The target is a bacterial plasmid pRiA4b ORF-3 family protein.

Target sequence: MNNYLYQLKITLLKSKPPIWRRFTVPSTFTLDNLHDVVQIVMGWTDSHLHEFIIDAEHYTNDPEGYGDGLPSNKYRLNRLIFQEGQTFSYIYDFGDYWVHKIVVEKILPVDSTTEEGKEVTCITGKRASPPEDVGGIYGYMEFCEAIKDSEHKEHDSYVEWVGEDFDPNEFDIDYINIELDEYMSKSPNKR

Starting nanobody, numbered sequentially along the chain: QVQLVESGGGSVQAGGSLRLSCAASGVTGIILVMGWFRQAPGKQREFVAAIYLIIDITYYADSVKGRFTITRDNAKNTMYLQMDSLKPEDTAVYYCNAKIQDGRRGAEDYWGQGTQVTVSS

Predicted structure:
């Protein structure tokens, strides 16, 4: 199998304005490694189960999931992704049901890494991810309306719940890349 | 209140076909996933098929792939399961399931009452 670098764009479906990230991973990552990277670029806590849906097949860490789902830690990206423009889905948290579309934007030779030689890098993105447990995308939309309007009847409750420093437009790429570097320093041999 | 009502069950001989329907009513939220599960006597409930409505993807258990087809009629707010080439091991009570995000917090599962499918040799 040839080793490549995949440039991926992940978009949280139904987000308006769009919440998305563009990043790279090696083709030898498992889907579970990809899940870890997604958690970092989205700024989430890996507190819930996930699944990937690729060509109508399910890969998950949920032993109680639908159907005959396959273990996400047993499948590498280079077995599943073969062409630029290929898309697949990622679902995080089966209660809040955060559905994402992932697009394979580029398939690059491994020696096409950044000037720092890094294989895992967040290139760009937009907006903060919804807070954990806010109630899915429609709960997040209600949350955003409430926190921006001090006269909203739920304003004080939501502000207390999330903290006063939540900014829906925040995207801290430097912090994300520090976290990705730390991940790679601890688990460079994820099989 | 959310109600899921199955219909279309019955008895057929092996090799035959049946079409199940599930009508949803009382939904005030967003339906995320609709699907079918089945339970044979003395067995655990098992997944059969689902349609993920936000991404419009269908998924089938390996045991029914190529024989069963799940569809949705948006005009009738009804989901269908077309079951072809039926086998005796398909005998079970079939349940409609919907995962619905209704109101303030996460998705909840709703279940229909079930419809009996019996396939005789």
């Amino acid at each position: 199998m040839n080793n490549y670098l995949y440039q991926l764009k992940i978009t949280l479906l139904k987000s308006k304005p769009p919440i998305w990230r563009r990043f790279t991973v090696p083709s030898t990552f498992t889907l579970d490694n990809l899940h870890d990277v997604v958690q970092i670029v989205m700024g989430w806590t890996d507190s819930h189960l996930h699944e990937f849906i690729i060509d109508a097949e399910h890969y998950t860490n949920d032993p109680e999931g639908y159907g005959d789902g396959l273990p996400s830690n047993k499948y590498r990206l280079n077995r599943l992704i073969f062409q630029e423009g290929q898309t697949f889905s990622y679902i995080y948290d089966f209660g809040d049901y955060w559905v994402h579309k992932i697009v394979v934007e580029k398939i690059l030779p491994v020696d096409s890494t950044t000037e720092e030689g890094k294989e895992v890098t967040c290139i760009t993105g937009k907006r903060a991810s919804p807070p954990e447990d806010v109630g899915g995308i429609y709960g997040y939309m209600e949350f955003c309306e409430a926190i921006k309007d001090s006269e909203h009847k739920e304003h004080d409750s939501y502000v207390e719940w999330v903290g006063e420093d939540f900014d829906p437009n925040e995207f801290d790429i430097d912090y994300i890349n520090i976290e990705l570097d730390e991940y790679m320093s601890k688990s460079p041999n994820k099989r | 209140q959310v109600q899921l009502v199955e219909s279309g069950g019955g008895s057929v001989q092996a090799g035959g076909s049946l079409r199940l329907s599930c009508a949803a009513s009382g939904v005030t939220g967003i339906i995320l996933v609709m699907g079918w599960f089945r339970q044979a006597p003395g067995k655990q409930r098992e997944f059969v098929a689902a349609i993920y409505l936000i991404i419009d993807i269908t998924y089938y258990a390996d045991s029914v792939k190529g024989r069963f087809t799940i569809t949705r009629d948006n005009a009738k707010n009804t989901m269908y399961l077309q079951m072809d080439s039926l086998k005796p091991e398909d005998t079970a009570v079939y349940y409609c399931n919907a995962k619905i995000q209704d109101g303030r917090r996460g998705a909840e599962d709703y279940w229909g009452q079930g419809t009996q499918v019996t396939v005789s040799s």

All structures and binding effects here are predictions from computer-built models of the interface, not measurements.

## Round 1: L32F/Y52R/G106A

L32F/Y52R/G106A seems to diminish predicted affinity. In the starting nanobody, Leu32 of CDR1 rests against target Tyr97, while Gly106 of CDR3 only grazes the target. Tyr52 of CDR2 hydrogen-bonds to the target's Glu51 and lies against its Ile53, His58, Ile91 and Tyr97. Arginine may suit that largely nonpolar patch poorly, but the variant cannot be placed reliably, and no single mutation can be blamed. The starting design remains the incumbent.

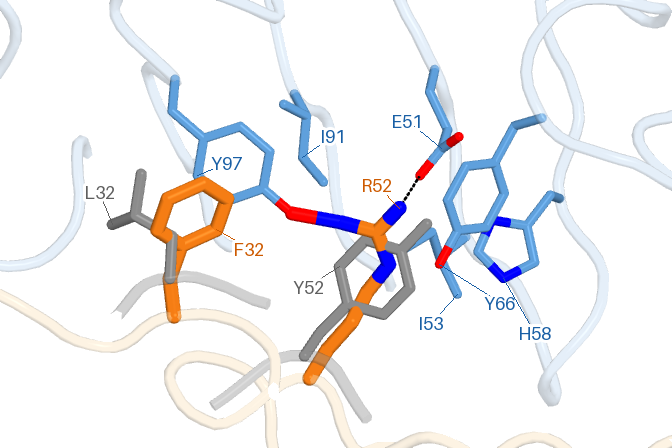
Y52R and L32F near target Glu51, Ile53, His58 and Tyr97, with old side chains in gray, new ones in orange and target residues in blue. Only one of the repeated predictions is pictured each time, with dashes for its possible hydrogen bonds; the text goes by what most predictions agree on, which may be fewer bonds.

## Round 2: I30E

The I30E variant's predicted binding outperforms the incumbent's. Ile30 in CDR1 offers only a nonpolar contact with target Tyr138. Glutamate keeps that contact, adds a hydrogen bond to the same tyrosine and forms a salt bridge with target Lys14. The nanobody's Gln101 also comes to rest against Tyr138. The benefit probably comes from supplying polar partners that isoleucine cannot, and I30E is carried forward.

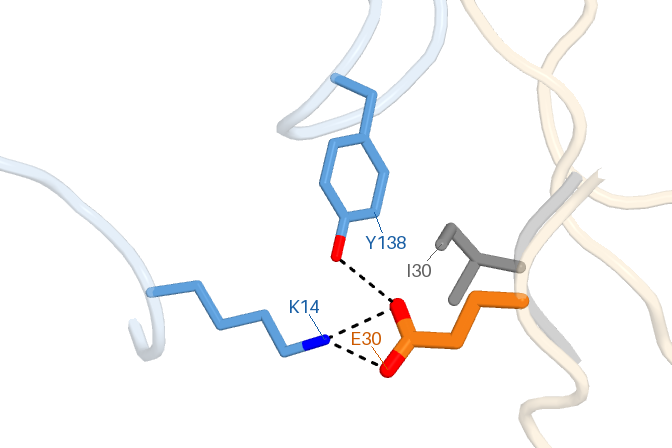
I30E beside target Lys14 and Tyr138.

## Round 3: K99D

The K99D variant is predicted to bind the target worse. Lys99 in CDR3 lies along target Tyr97 and hydrogen-bonds to the backbone of target Phe94. Aspartate, shorter and oppositely charged, does neither. It pairs with target Lys14 instead, in a different binding pose. A new salt bridge apparently does not make up for the lost arrangement, so Lys99 stays.

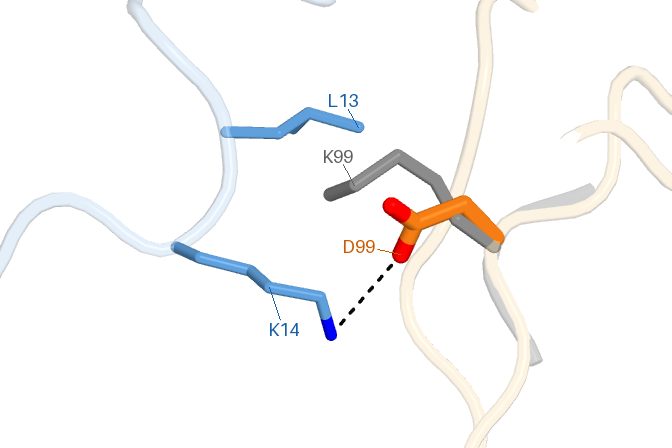
K99D near target Leu13 and Lys14, with the old binder superimposed on the new pose.

## Round 4: M34S

Effect on affinity, M34S: none expected. Neither methionine nor serine at this CDR1 position makes a lasting contact with the target. Elsewhere, nanobody Ile54 gains a contact with target Val99, and nanobody Tyr59 with target Gly67, without changing the outcome. The incumbent keeps Met34.

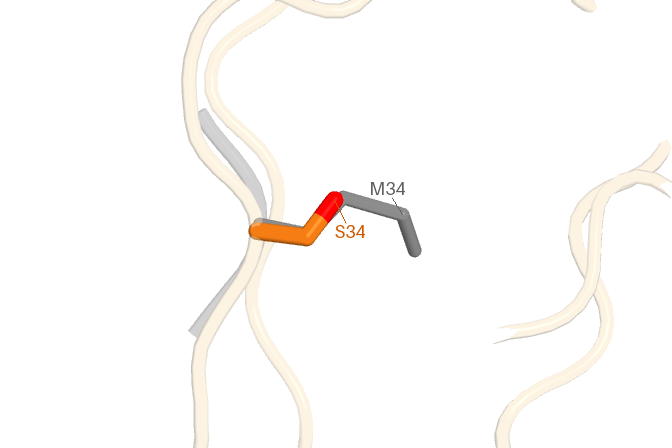
M34S, with no target residue close enough to be drawn.

## Round 5: Y52P/N97S/A107D

With Y52P/N97S/A107D, the predicted interaction is severely undermined. In the incumbent, Tyr52 hydrogen-bonds to target Glu51 and His58. In CDR3, Asn97 brushes target Tyr66, and Ala107 shares a backbone hydrogen bond with target Gly95.

No dependable pose emerges for the variant. Proline removes the aromatic ring and its hydroxyl, and aspartate brings a charge to a close backbone contact. Either could be costly, but the three mutations cannot be separated, and all are dropped.

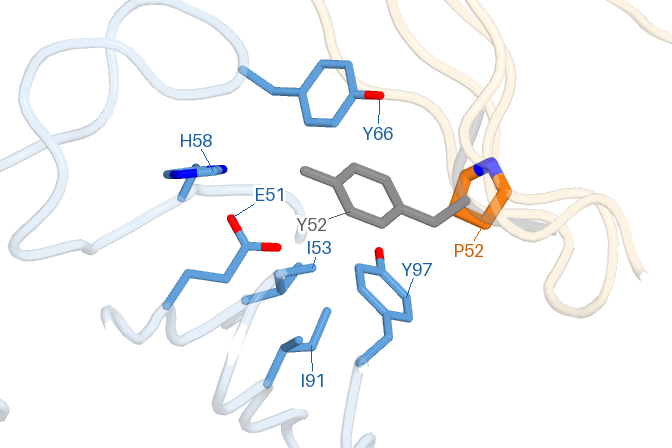
Y52P near target Glu51, Ile53, His58 and Tyr66, with the variant superimposed on the earlier design's pose.

## Round 6: I57S

Following I57S, predicted binding is greatly enhanced. Ile57 in CDR2 presses against target Ile53 and Ala56, whereas serine hardly reaches them. Its CDR2 neighbours gain contacts, Ile54 with target Val99 and Ile55 with target Ile53, although Tyr52 loses its hydrogen bond to target Glu51. A smaller side chain plausibly lets the loop settle more comfortably. This variant becomes the incumbent.

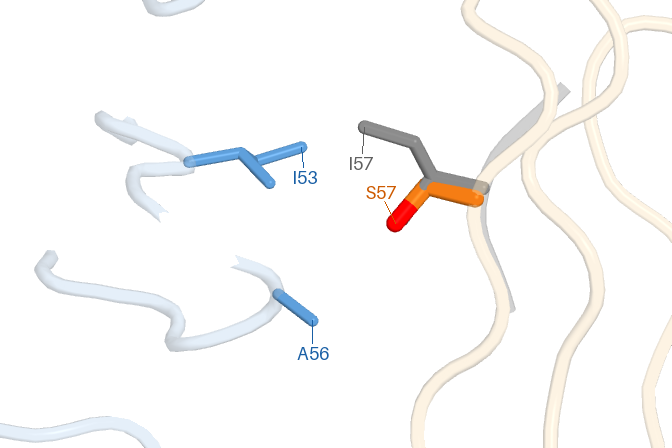
I57S beside target Ile53 and Ala56.

## Round 7: Y52H/G106Q

Y52H/G106Q appears to lower predicted affinity. Tyr52 spans the target's Ile53, His58, Tyr66 and Ile91. The smaller histidine keeps only Ile53 and adds a hydrogen bond to target Tyr97. Gln106 reaches further than glycine, touching target Gly95 and hydrogen-bonding to target Asp96.

Meanwhile, nanobody Ile54 parts from target Lys14, and nanobody Gln101 from target Tyr138. The lost packing may outweigh the new hydrogen bonds, and neither mutation is kept.

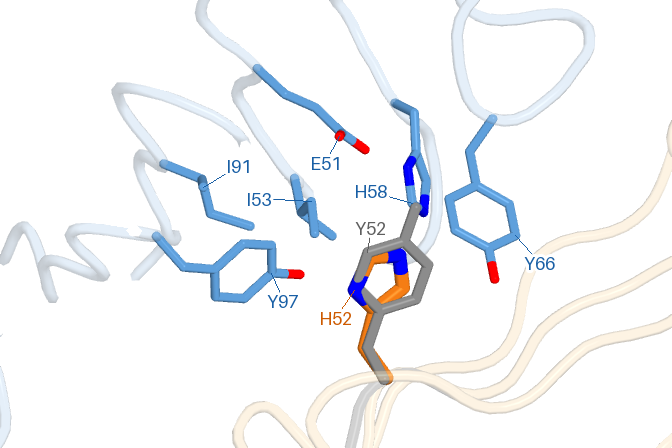
Y52H among target Ile53, His58, Tyr66, Ile91 and Tyr97.

## Round 8: S57F

The S57F variant's predicted binding falls far short of the incumbent's. Phenylalanine restores the contacts with target Ile53 and Ala56 that serine gave up. The nanobody's Val33 gains a contact with target Tyr97, its Tyr52 trades target His58 for Glu51, and its Ile54 leaves target Lys14. As with isoleucine, bulk at position 57 seems to hinder the fit of the surrounding loop. Ser57 stays.

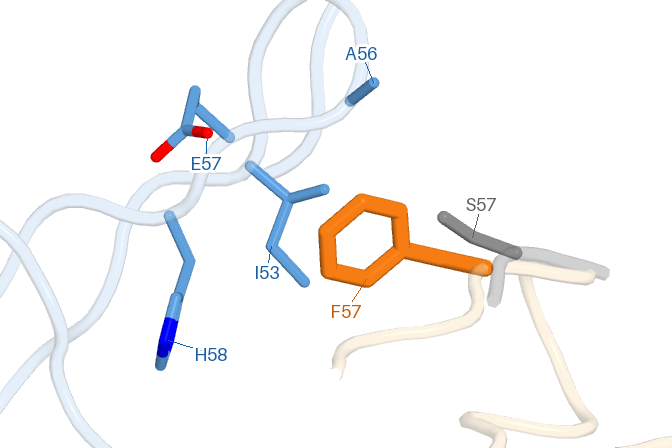
S57F near target Ile53, Ala56, Glu57 and His58.

## Round 9: R105H/G106P

The R105H/G106P variant is predicted to bind the target better. Neither arginine nor histidine at position 105 holds a steady contact. Proline sits against target Gly95, which Gly106 only skims. Nanobody Gln101 leaves target Tyr138 and hydrogen-bonds to the Gly95 backbone.

Proline may stiffen CDR3 in a useful shape, although its contribution is not separated from that of His105. Both mutations are carried forward.

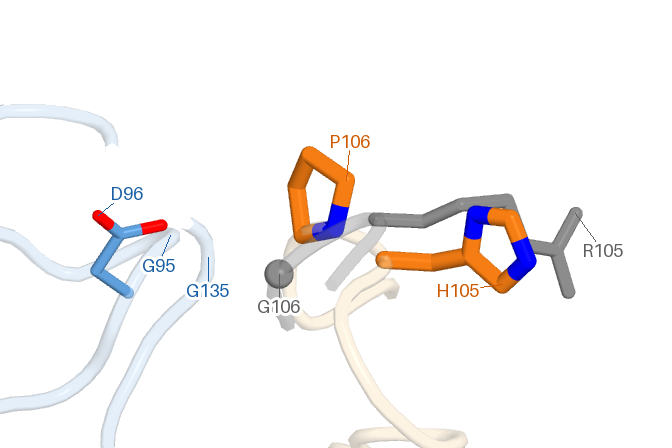
G106P and R105H near target Gly95, Asp96 and Gly135.

## Round 10: L32M/Y52Q

Effect on affinity, L32M/Y52Q: little or none expected. The pose changes nonetheless. Where Leu32 touches target Tyr97, Met32 meets target Ile53 and Ile91. Gln52 retains Ile53 but gives up the tyrosine's contacts with target His58 and Ile91, and it hydrogen-bonds to target Ser89 and the backbones of target Ile53 and Asp55. This alternative arrangement offers no clear advantage, so the incumbent stands.

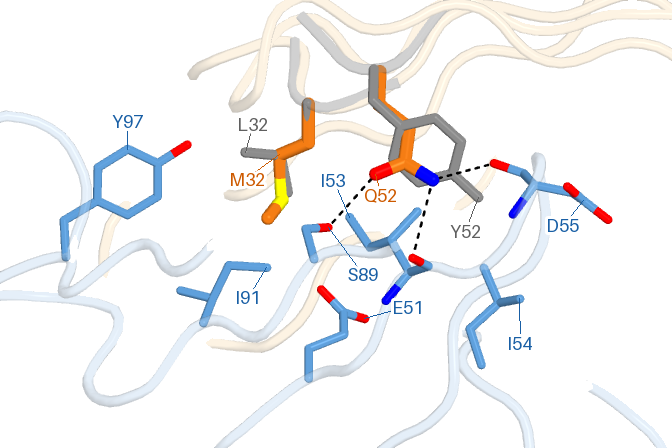
Y52Q and L32M near target Ile53, Asp55, Ser89 and Ile91, with the old binder superimposed on the new pose.

## Round 11: E30G/T58Y/D109Y

With E30G/T58Y/D109Y, the modelled interaction is badly weakened. Glycine cannot make Glu30's salt bridge with target Lys14. Thr58 in CDR2 and Asp109 in CDR3 lightly touch target Ala56 and Tyr66, respectively, and tyrosines could crowd those spots. Losing the salt bridge is a plausible cost in light of round 2, but the variant's placement is too uncertain to confirm either explanation. All three mutations are discarded.

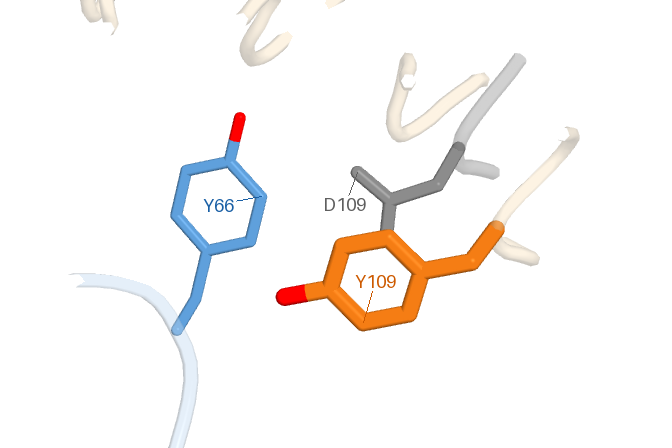
D109Y beside target Tyr66.

## Round 12: I55A/K99F

Following I55A/K99F, predicted binding is sharply reduced. In the incumbent, Ile55 nestles against target Ile53 and Ser89, and Lys99 against target Tyr97. The variant adopts another pose, with Ala55 at target Gly95 and Phe99 at target Lys14 and Val99. Both replacements of Lys99 have now come with a changed pose, though trimming Ile55 could also be responsible here. The incumbent is retained.

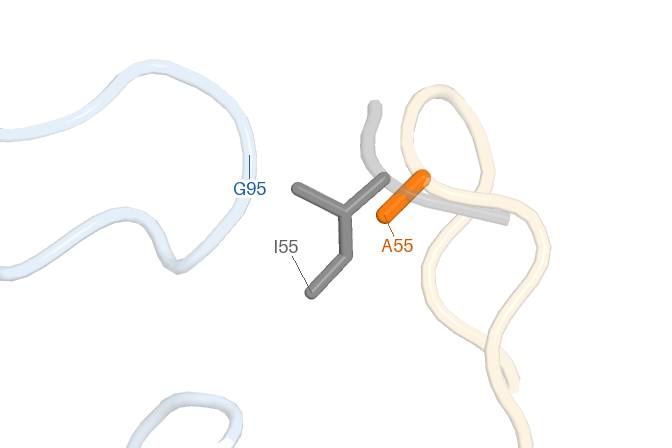
I55A near target Gly95, with the old binder superimposed on the new pose.

## Round 13: I54M/S57M

I54M/S57M seems to diminish predicted affinity. Met54 touches target Lys14 and Val99 just as Ile54 does. Met57 fills the space beside target Ile53 and Ala56, and nanobody Tyr59 loses a hydrogen bond to the backbone of target Gly69. The result is consistent with a penalty for bulk at position 57, though Met54 may share the cost. Neither is adopted.

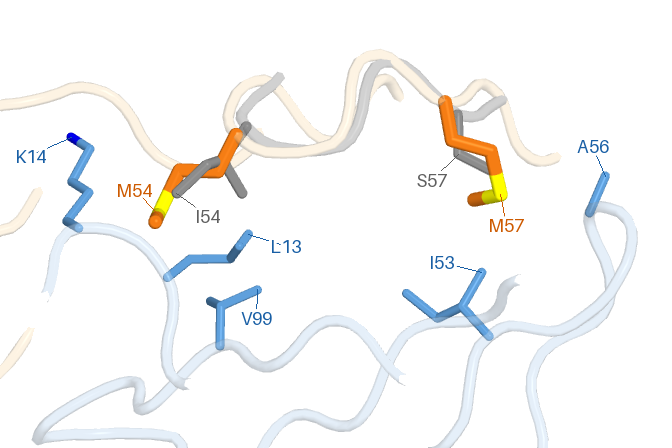
I54M and S57M near target Lys14, Ile53, Ala56 and Val99.

## Round 14: V33I/Q101K/R104K

The V33I/Q101K/R104K variant's predicted binding surpasses the incumbent's. Val33 in CDR1 just reaches target Tyr97, while the slightly larger isoleucine contacts both Tyr97 and Tyr66. In CDR3, Gln101's hydrogen bonds to the backbones of target Gly95 and Asp96 give way to Lys101 lying along Asp96 and bonding to the backbone of target Gly135. Lys104 keeps arginine's salt bridge with target Glu142 but loses its links to target Glu154 and Tyr158.

Nanobody Tyr52 regains its hydrogen bond to target Glu51, and Lys99 leaves target Tyr97. Fuller packing against the tyrosines may help, but the credit belongs to the set, and all three are carried forward.

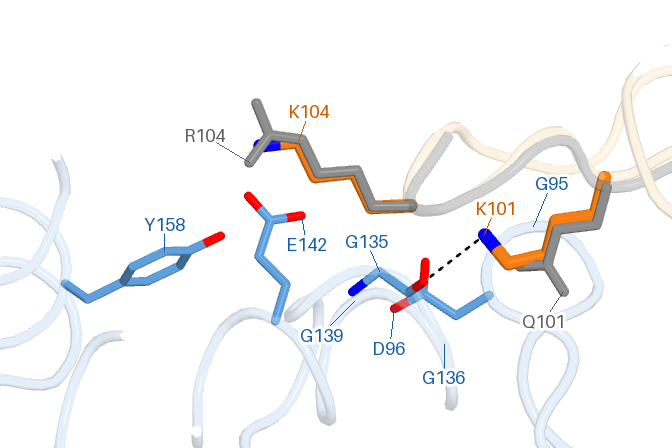
R104K and Q101K near target Asp96, Gly135, Glu142 and Tyr158.

## Round 15: P106V

The P106V variant is predicted to bind the target much worse. Valine and proline both touch target Gly95, so the contacts do not explain the drop. Proline's ring restrains the backbone in a way valine cannot, which suggests that loop shape matters here. Pro106 stays.

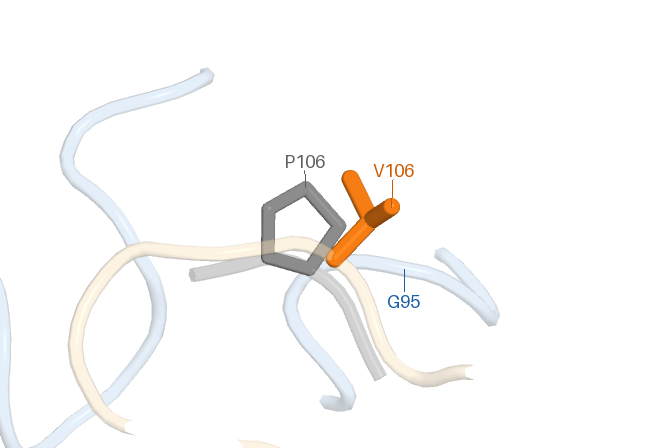
P106V beside target Gly95.

## The final design

The best design is the round 14 variant, carrying I30E/V33I/I57S/Q101K/R104K/R105H/G106P. It is predicted to bind far better than the starting nanobody, and its interface is modelled with confidence.

Final sequence: QVQLVESGGGSVQAGGSLRLSCAASGVTGEILIMGWFRQAPGKQREFVAAIYLIIDSTYYADSVKGRFTITRDNAKNTMYLQMDSLKPEDTAVYYCNAKIKDGKHPAEDYWGQGTQVTVSS

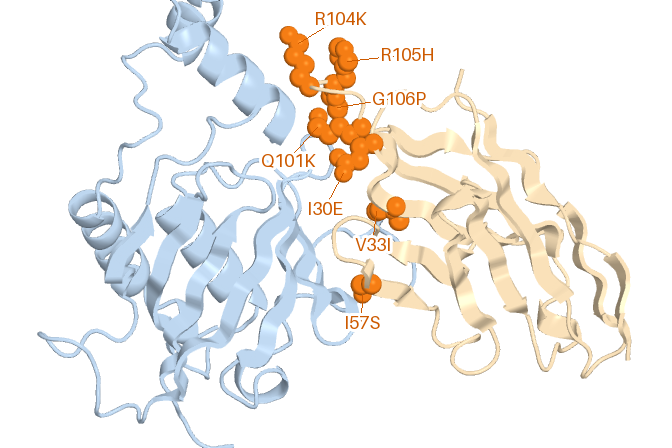
The whole final complex, with the target in pale blue, the nanobody in pale orange and side chains that differ from the start as orange spheres.

## What the target wants

The predictions favor nonpolar cover for the target's Tyr66 and Tyr97, supplied by the nanobody's Leu32 and Ile33, its Ile54, and its framework residues Phe37 and Phe47. Nanobody Asn97 and Asp109 add hydrogen bonds to Tyr66. Around target Ile53, they favor hydrophobic Ile55 and aromatic Tyr52, which also hydrogen-bonds to target Glu51, together with a small residue such as serine at position 57. Nearby, nanobody Tyr59 bonds to the backbones of target Asp68 and Gly69.

Complementary charges complete the modelled interface: nanobody Glu30 meets target Lys14, while nanobody Lys65 and Lys104 meet target Glu57 and Glu142. In CDR3, the predictions favor Pro106 against target Gly95, alongside Ala107's backbone hydrogen bond and Lys101's contacts with target Asp96 and Gly135. The clearest single-mutation evidence supports Glu30, Ser57, Lys99 and Pro106.

The predictions disfavor bulky hydrophobic residues at position 57, aspartate at 99 and valine at 106. No variant replacing Tyr52 improves on its incumbent, though each carries other mutations too. An added contact is not enough in itself, and seems to help only when the surrounding loop still fits the target.